# Recognition of the RelG toxin by a nanobody

The surface covered on RelG, a bacterial toxin, is mostly helical, bordered by a strand and a loop, and mixes hydrophobic side chains with charged ones. The binder is a nanobody of 119 residues. All structures and outcomes here are predicted by computation, and none has been measured.

Target sequence: MSYRVEFSSAAKKQLKKMDRFDASLILSWIEKNLEGRVDPRAFGKGLTANRTGEWRYRVGSYRVLAVIEDDRLVVEVFKVGHRSTVYN

Starting nanobody: EVQLVESGGGLVQPGGSLRLSCAASGFTLRLNYMSWVRQAPGKGLEWVATIDPDSTDKDYVDSVKGRFTISRDNAKKSLYLQMNSLRAEDTAVYYCAKLDGNGPYSGSRGQGTLVTVSS

This is the structural model for those sequences.
Amino acid sequence: MSYRVEFSSAAKKQLKKMDRFDASLILSWIEKNLEGRVDPRAFGKGLTANRTGEWRYRVGSYRVLAVIEDDRLVVEVFKVGHRSTVYN
Amino acid sequence: EVQLVESGGGLVQPGGSLRLSCAASGFTLRLNYMSWVRQAPGKGLEWVATIDPDSTDKDYVDSVKGRFTISRDNAKKSLYLQMNSLRAEDTAVYYCAKLDGNGPYSGSRGQGTLVTVSS
């Protein structure tokens, strides 16, 4: 069973505000490493004590925050931003 | 493997219209910024238009604004360029391009489709 990546409205807005080549780089990484994959936890690190919570991925200077919804086989990206500001 | 195949080019008179198509495979179109670029005879590549993954943001080089429209159909894995009010200076080979984040011309392109605008 493979996961599909989806984006929250907030994450879409964040991607549209950044330099489009940086957004393209992030999207290329997501396509290569998350879309259609069977293990979305093979990369990145969990952000909460339980493993059903938020997950963080590193793409250069940027961070991609997601919720992995195993019952729907969806990785929902809910925040994207530079490593210096994304956790604010 | 990324494959992009352009079609719809041809010979057209000034003021005419053409619709270019690009069939995309080997990658997930809905996750990608896509562009049209062109190369006139004896010239370098020129960026023409860019469209974001969900078609809510489109951008064009000034010389084609109001005449060209970029669009996409993610379900059909296709990208389009509607070209109206064509001029002789639009004569070029047109390429469909996938952006990779390393610049406007660094991503994959197809073989192109020739558009000739001549009386």

Numbering runs sequentially along each chain, without an antibody scheme. At the start, the binder's CDR1 loop lies against target R4, V5, F7, E31 and E35 and reaches the helix around S24. CDR2 meets target K16, R20 and L27, while CDR3 rests on target F21. Each design is compared with the baseline, the best design so far. Residues belong to the binder unless marked as the target's.

## G101P

G101 in CDR3 only grazes target F21, S24 and L25. With proline here, the modelled interface improves, and the mutation is kept. P101 packs against target L25, and L99 gains contact with target R20. The ring probably adds nonpolar surface while stiffening the loop.

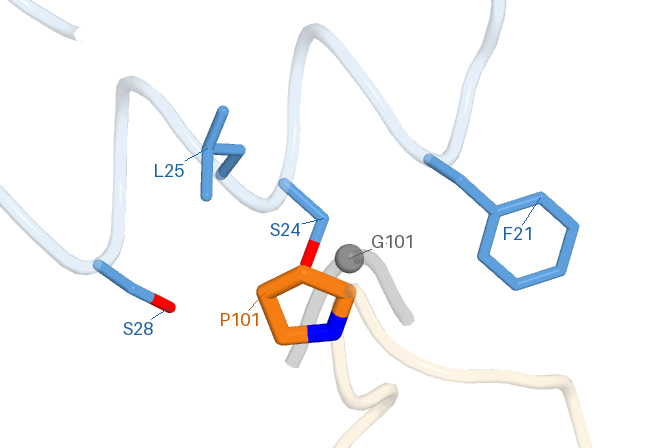
G101P beside target F21, S24, L25 and S28, with the old side chain gray, the new one orange and target residues blue. In every panel, a dashed line is a polar contact in that particular model; the discussion ignores those that don't recur across predictions.

## Y33R and P53G

Y33 in CDR1 lies against target R20, A23 and L27, while P53 in CDR2 brushes that same leucine. The modelled interface deteriorates sharply, and the baseline stands. No reliable pose emerges. Arginine may be repelled by target R20, and glycine may loosen CDR2, but the effects cannot be separated.

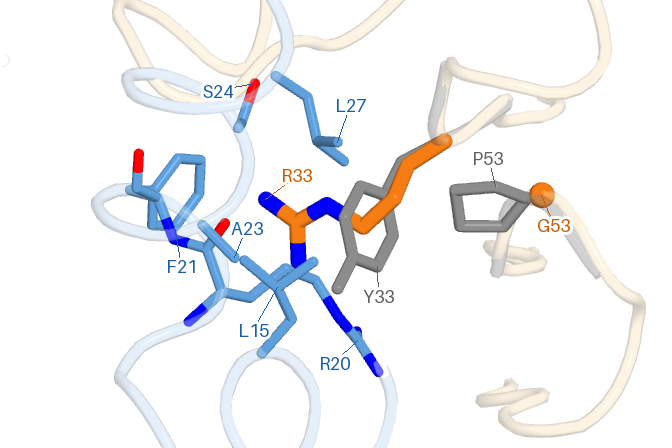
Y33R and P53G laid onto the earlier pose, near target R20, A23, S24 and L27.

## T28I and D54I

T28 in CDR1 touches target E31 and E35, hydrogen-bonding to the former through its backbone. D54 in CDR2 forms a salt bridge with target K16. Two isoleucines improve the modelled interface, and both enter the baseline.

I28 preserves the old contacts, whereas I54 settles against target F7 and K12, and D57 takes over the salt bridge. Y33, T50 and T56 lose contacts with target L27, R20 and K16, respectively. Added hydrophobic burial plausibly outweighs these losses.

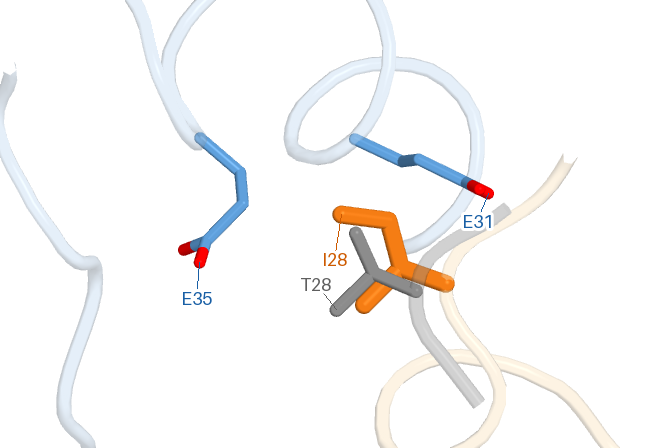
T28I beside target E31 and E35.

## N32K

N32 in CDR1 hydrogen-bonds to target E31. When lysine replaces it, the modelled interface deteriorates, so asparagine stays. K32 makes a salt bridge with target E31 and a hydrogen bond to target S28, so the contacts alone do not explain the result. Confining and desolvating a long, charged side chain may cost more than these bonds return.

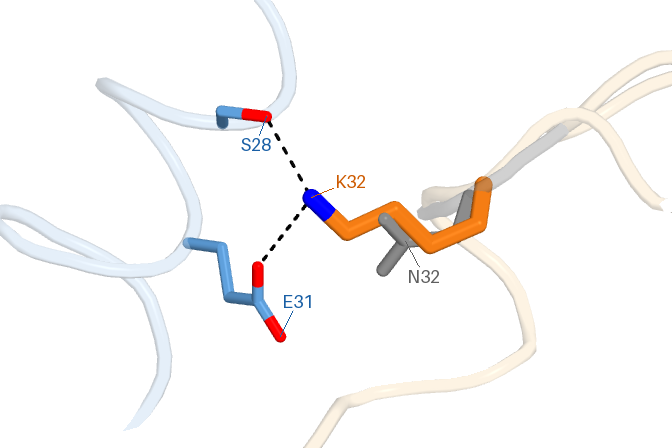
N32K beside target S28 and E31.

## L31N, T50Q and D100L

L31 in CDR1 nestles against target F7, E31 and E35. T50 in CDR2 and D100 in CDR3 only skim target R20 and F21, respectively. This design makes the modelled interface deteriorate severely and is dropped. Its pose is uncertain; losing leucine's nonpolar packing is one plausible cause among the three changes.

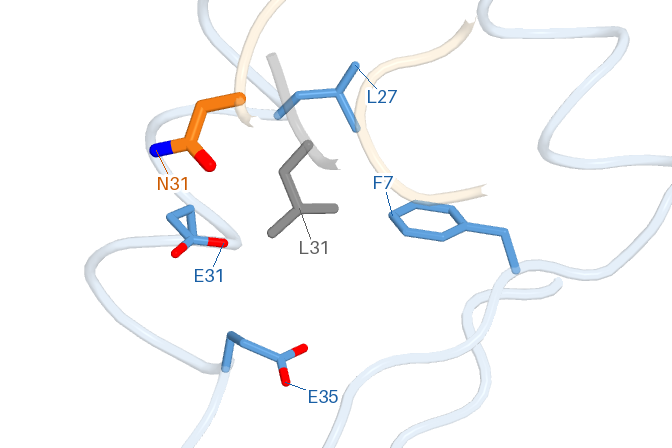
L31N among target F7, L27, E31 and E35.

## F27S and D100R

F27 in CDR1 has marginal contact with target E31, as D100 does with target F21. The modelled interface deteriorates, and neither mutation is retained. Both new residues remain peripheral, but I28 loses its backbone hydrogen bond and its packing. New contacts from N32 to target S28, and from Y33 and I54 to target L27, apparently fail to compensate. The phenylalanine may support the shape of CDR1.

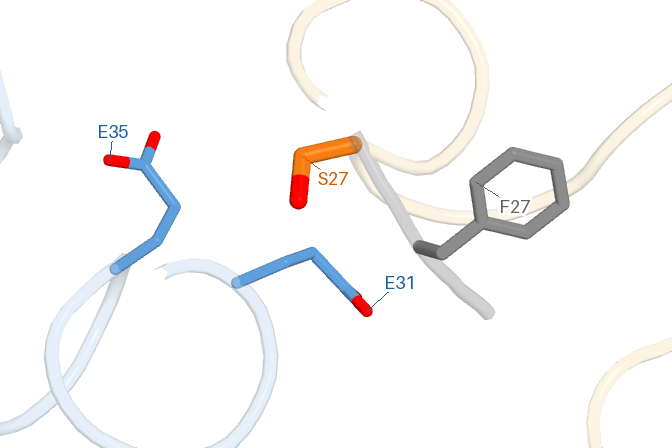
F27S near target E31 and E35, with the old binder laid onto the new pose.

## D52H and N102Y

D52 in CDR2 forms a salt bridge with target R20, while N102 in CDR3 has no stable partner. Together the mutations improve the modelled interface and are carried forward. H52 hydrogen-bonds to target R20 and Y102 lies against target L25, though Y33 loses touch with target A23. Covering the leucine with an aromatic ring may supply the gain, but neither mutation is tested alone.

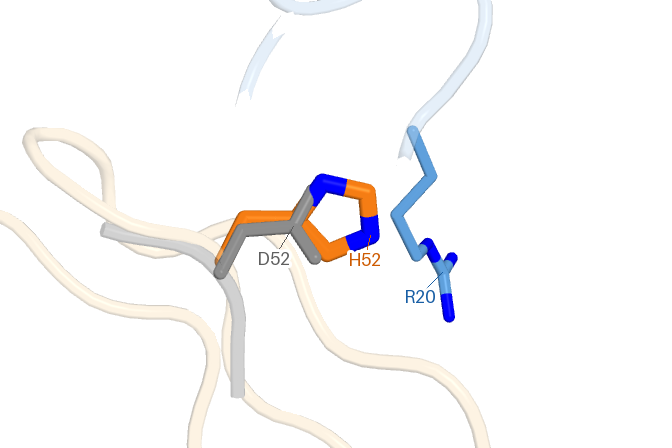
D52H beside target R20.

## I28Y, I54E and P101M

I28 contacts target E31 and E35, I54 meets target F7 and K12, and P101 now covers target F21, S24 and L25. Replacing all three causes a steep deterioration of the modelled interface, and the baseline is unchanged. The binder cannot be placed with confidence. Extra bulk at 28, a charge beside target F7, or a more flexible CDR3 could each contribute.

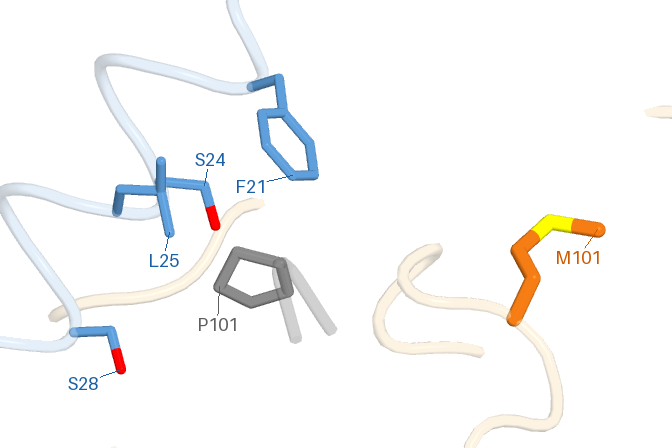
P101M laid onto the earlier pose, near target F21, S24, L25 and S28.

## S55T

S55 in CDR2 makes no persistent contact with RelG. Threonine leaves the modelled interface about the same and is not adopted here. T55 reaches target K12, and Y33, H52 and I54 gain packing with target A23, K16 and L15, respectively. Loss of the salt bridge between D59 and target R20 may offset these additions.

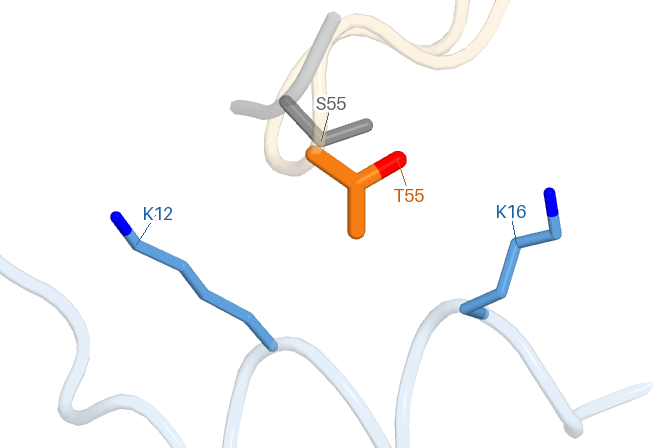
S55T beside target K12 and K16.

## Y33F, S55T and K58T

Y33 rests on target R20 and S24, while S55 and K58 in CDR2 lack steady contacts. The modelled interface improves, and all three mutations join the baseline.

F33 adds target A23 to the ring's contacts, T55 meets target K12, and T58 stays free. T50 regains target R20, and I54 extends to target L15 and L27 as P53 leaves the latter. Since S55T alone is neutral, the gain probably involves removing the tyrosine hydroxyl, removing a positive charge from a loop that faces basic residues, or the combination.

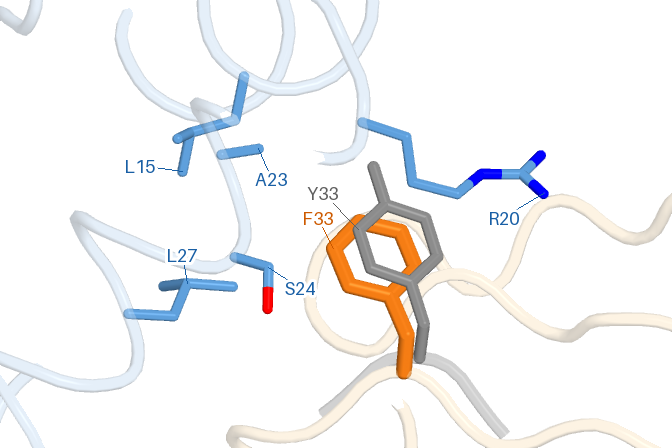
Y33F among target L15, R20, A23, S24 and L27.

## F27H

F27 still only brushes target E31. Histidine makes the modelled interface deteriorate sharply and is rejected. H27 packs against that glutamate and hydrogen-bonds to it, but I28 loses its backbone bond and its packing with target E31 and E35. The same losses accompany F27S, suggesting that a polar residue here disturbs how the loop presents its neighbour.

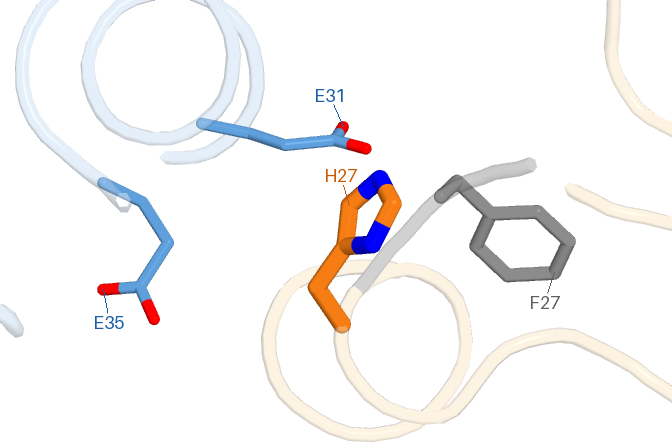
F27H near target E31 and E35, with the old binder laid onto the new pose.

## T56G and G107A

Neither T56 in CDR2 nor G107 in CDR3 holds a steady contact with the target. The modelled interface is essentially unchanged, and the baseline remains. The replacements also find no partner, which probably explains their small effect.

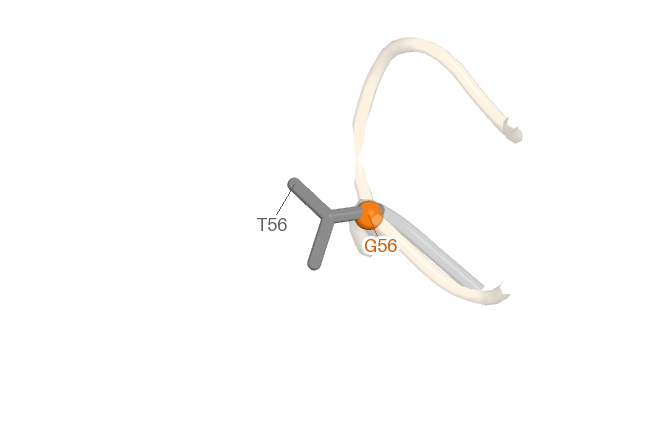
T56G, with no target residue close enough to be drawn.

## F33V and I54L

F33 covers target R20, A23 and S24, and I54 fits among target F7, K12, L15 and L27. A large deterioration of the modelled interface follows, and the pair is discarded.

V33 scarcely reaches target S24, while L54 keeps only target F7 and L27. L31, T50 and T55 also lose contacts, although H52 and P53 gain some. Both replacements are hydrophobic, so size and shape seem to matter at one or both sites.

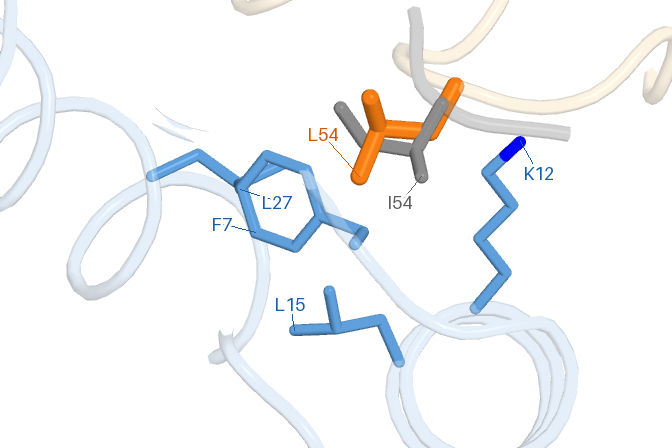
I54L among target F7, K12, L15 and L27.

## L31I and T55S

L31 sits against target F7, E31 and E35, and T55 against target K12. The modelled interface deteriorates greatly, so both stay as they are. I31 retains only target E31, S55 disengages, and T50 loses target R20, while P53 regains target L27. Because serine and threonine at 55 perform alike in an earlier baseline, the altered branching at 31 is the likelier cause.

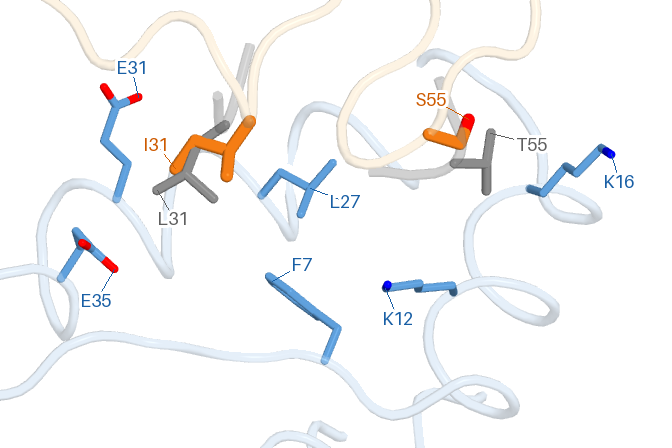
L31I and T55S with target F7, K12, K16, L27, E31 and E35.

## P104G, Y105P and G107A

These three CDR3 residues have no lasting contact with RelG in the baseline. Mutating them neither improves nor worsens the modelled interface appreciably, and the design is set aside. The new residues are equally unengaged, suggesting that this stretch contributes little to recognition.

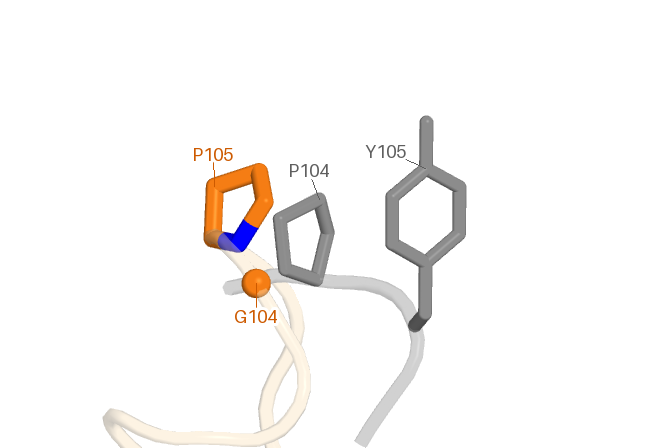
P104G and Y105P, with no target residue close enough to be drawn.

## T56G

T56, which lacks a stable target partner, now becomes glycine on its own. The modelled interface holds about level, and threonine is retained. G56 makes no steady contact either, so the side chain appears dispensable in this setting.

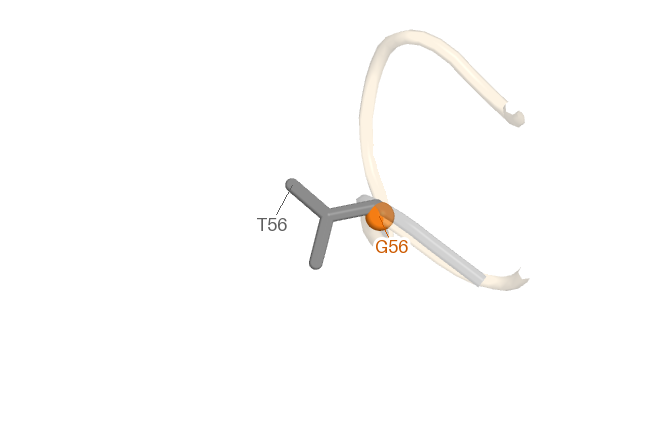
The single mutation T56G, with no target residue near enough to show.

## F27H and F33Q

F27 lightly touches target E31, while F33 lies across target R20, A23 and S24. With both replaced, the modelled interface deteriorates markedly, and the baseline stands.

H27 and Q33 hydrogen-bond to target E31 and S24, respectively, and K98 gains a salt bridge with target E31. However, I28 again loses its contacts, and Q33 misses target A23. F27H alone is very damaging, so little can be inferred about glutamine.

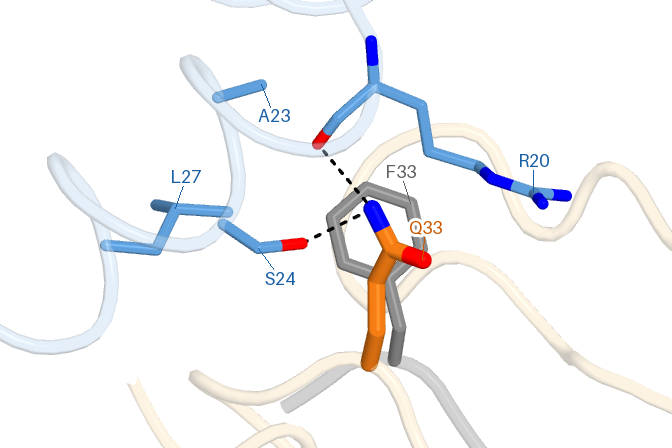
F33Q beside target R20, A23, S24 and L27.

## F27Y and R30Q

F27 skims target E31. R30 in CDR1 forms a salt bridge with target E35, hydrogen-bonds to the backbone of target V5, and lies against target R4 despite their like charges. The modelled interface deteriorates strongly, and neither mutation is kept.

Y27 remains marginal and Q30 holds none of the arginine's contacts, while P53 picks up target L27. Losing the arginine's reach and charge is the likely cause, though tyrosine may contribute.

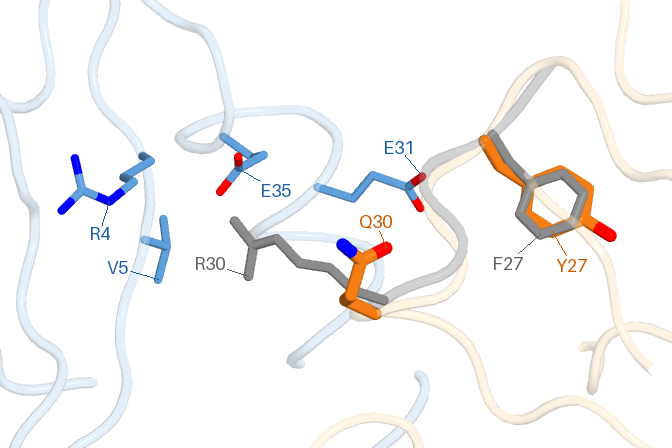
R30Q and F27Y near target R4, V5, E31 and E35.

## The resulting design and what RelG favors

The best design overall is the baseline established by Y33F, S55T and K58T, which also carries T28I, D52H, D54I, G101P and N102Y. Its modelled interface is confidently predicted and greatly improved over the start.

Final nanobody: EVQLVESGGGLVQPGGSLRLSCAASGFILRLNFMSWVRQAPGKGLEWVATIHPITTDTDYVDSVKGRFTISRDNAKKSLYLQMNSLRAEDTAVYYCAKLDPYGPYSGSRGQGTLVTVSS

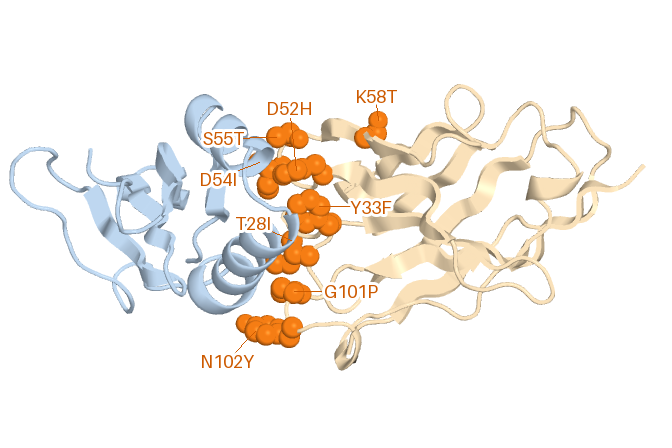
The final complex, with the target pale blue, the binder pale orange and side chains that differ from the start as orange spheres.

In CDR1, the predictions favor polar anchors supported by close packing. R30 reaches target V5 and E35, N32 and the backbone of I28 hydrogen-bond to target E31, and L31 covers target F7. Phenylalanine is preferred at 27, apparently to position the loop, and suits 33, where it lies over target R20, A23 and S24.

In CDR2, they favor isoleucine at 54 against target F7, K12, L15 and L27, with acidic D57 pairing with target K16. T50, H52 and T55 pack around them. In CDR3, L99 meets target R20 and S24, while the rings of P101 and Y102 cover the patch around target L25. Positions 56, 104, 105 and 107 tolerate the changes tried.

The predictions disfavor polar replacements at 27 and lysine at 32, along with designs that remove R30, shrink the ring at 33, or reshape L31 or I54, although most of this evidence comes from combined mutations. On this surface, they favor preserving well-fitted packing over adding a hydrogen bond or salt bridge at its expense.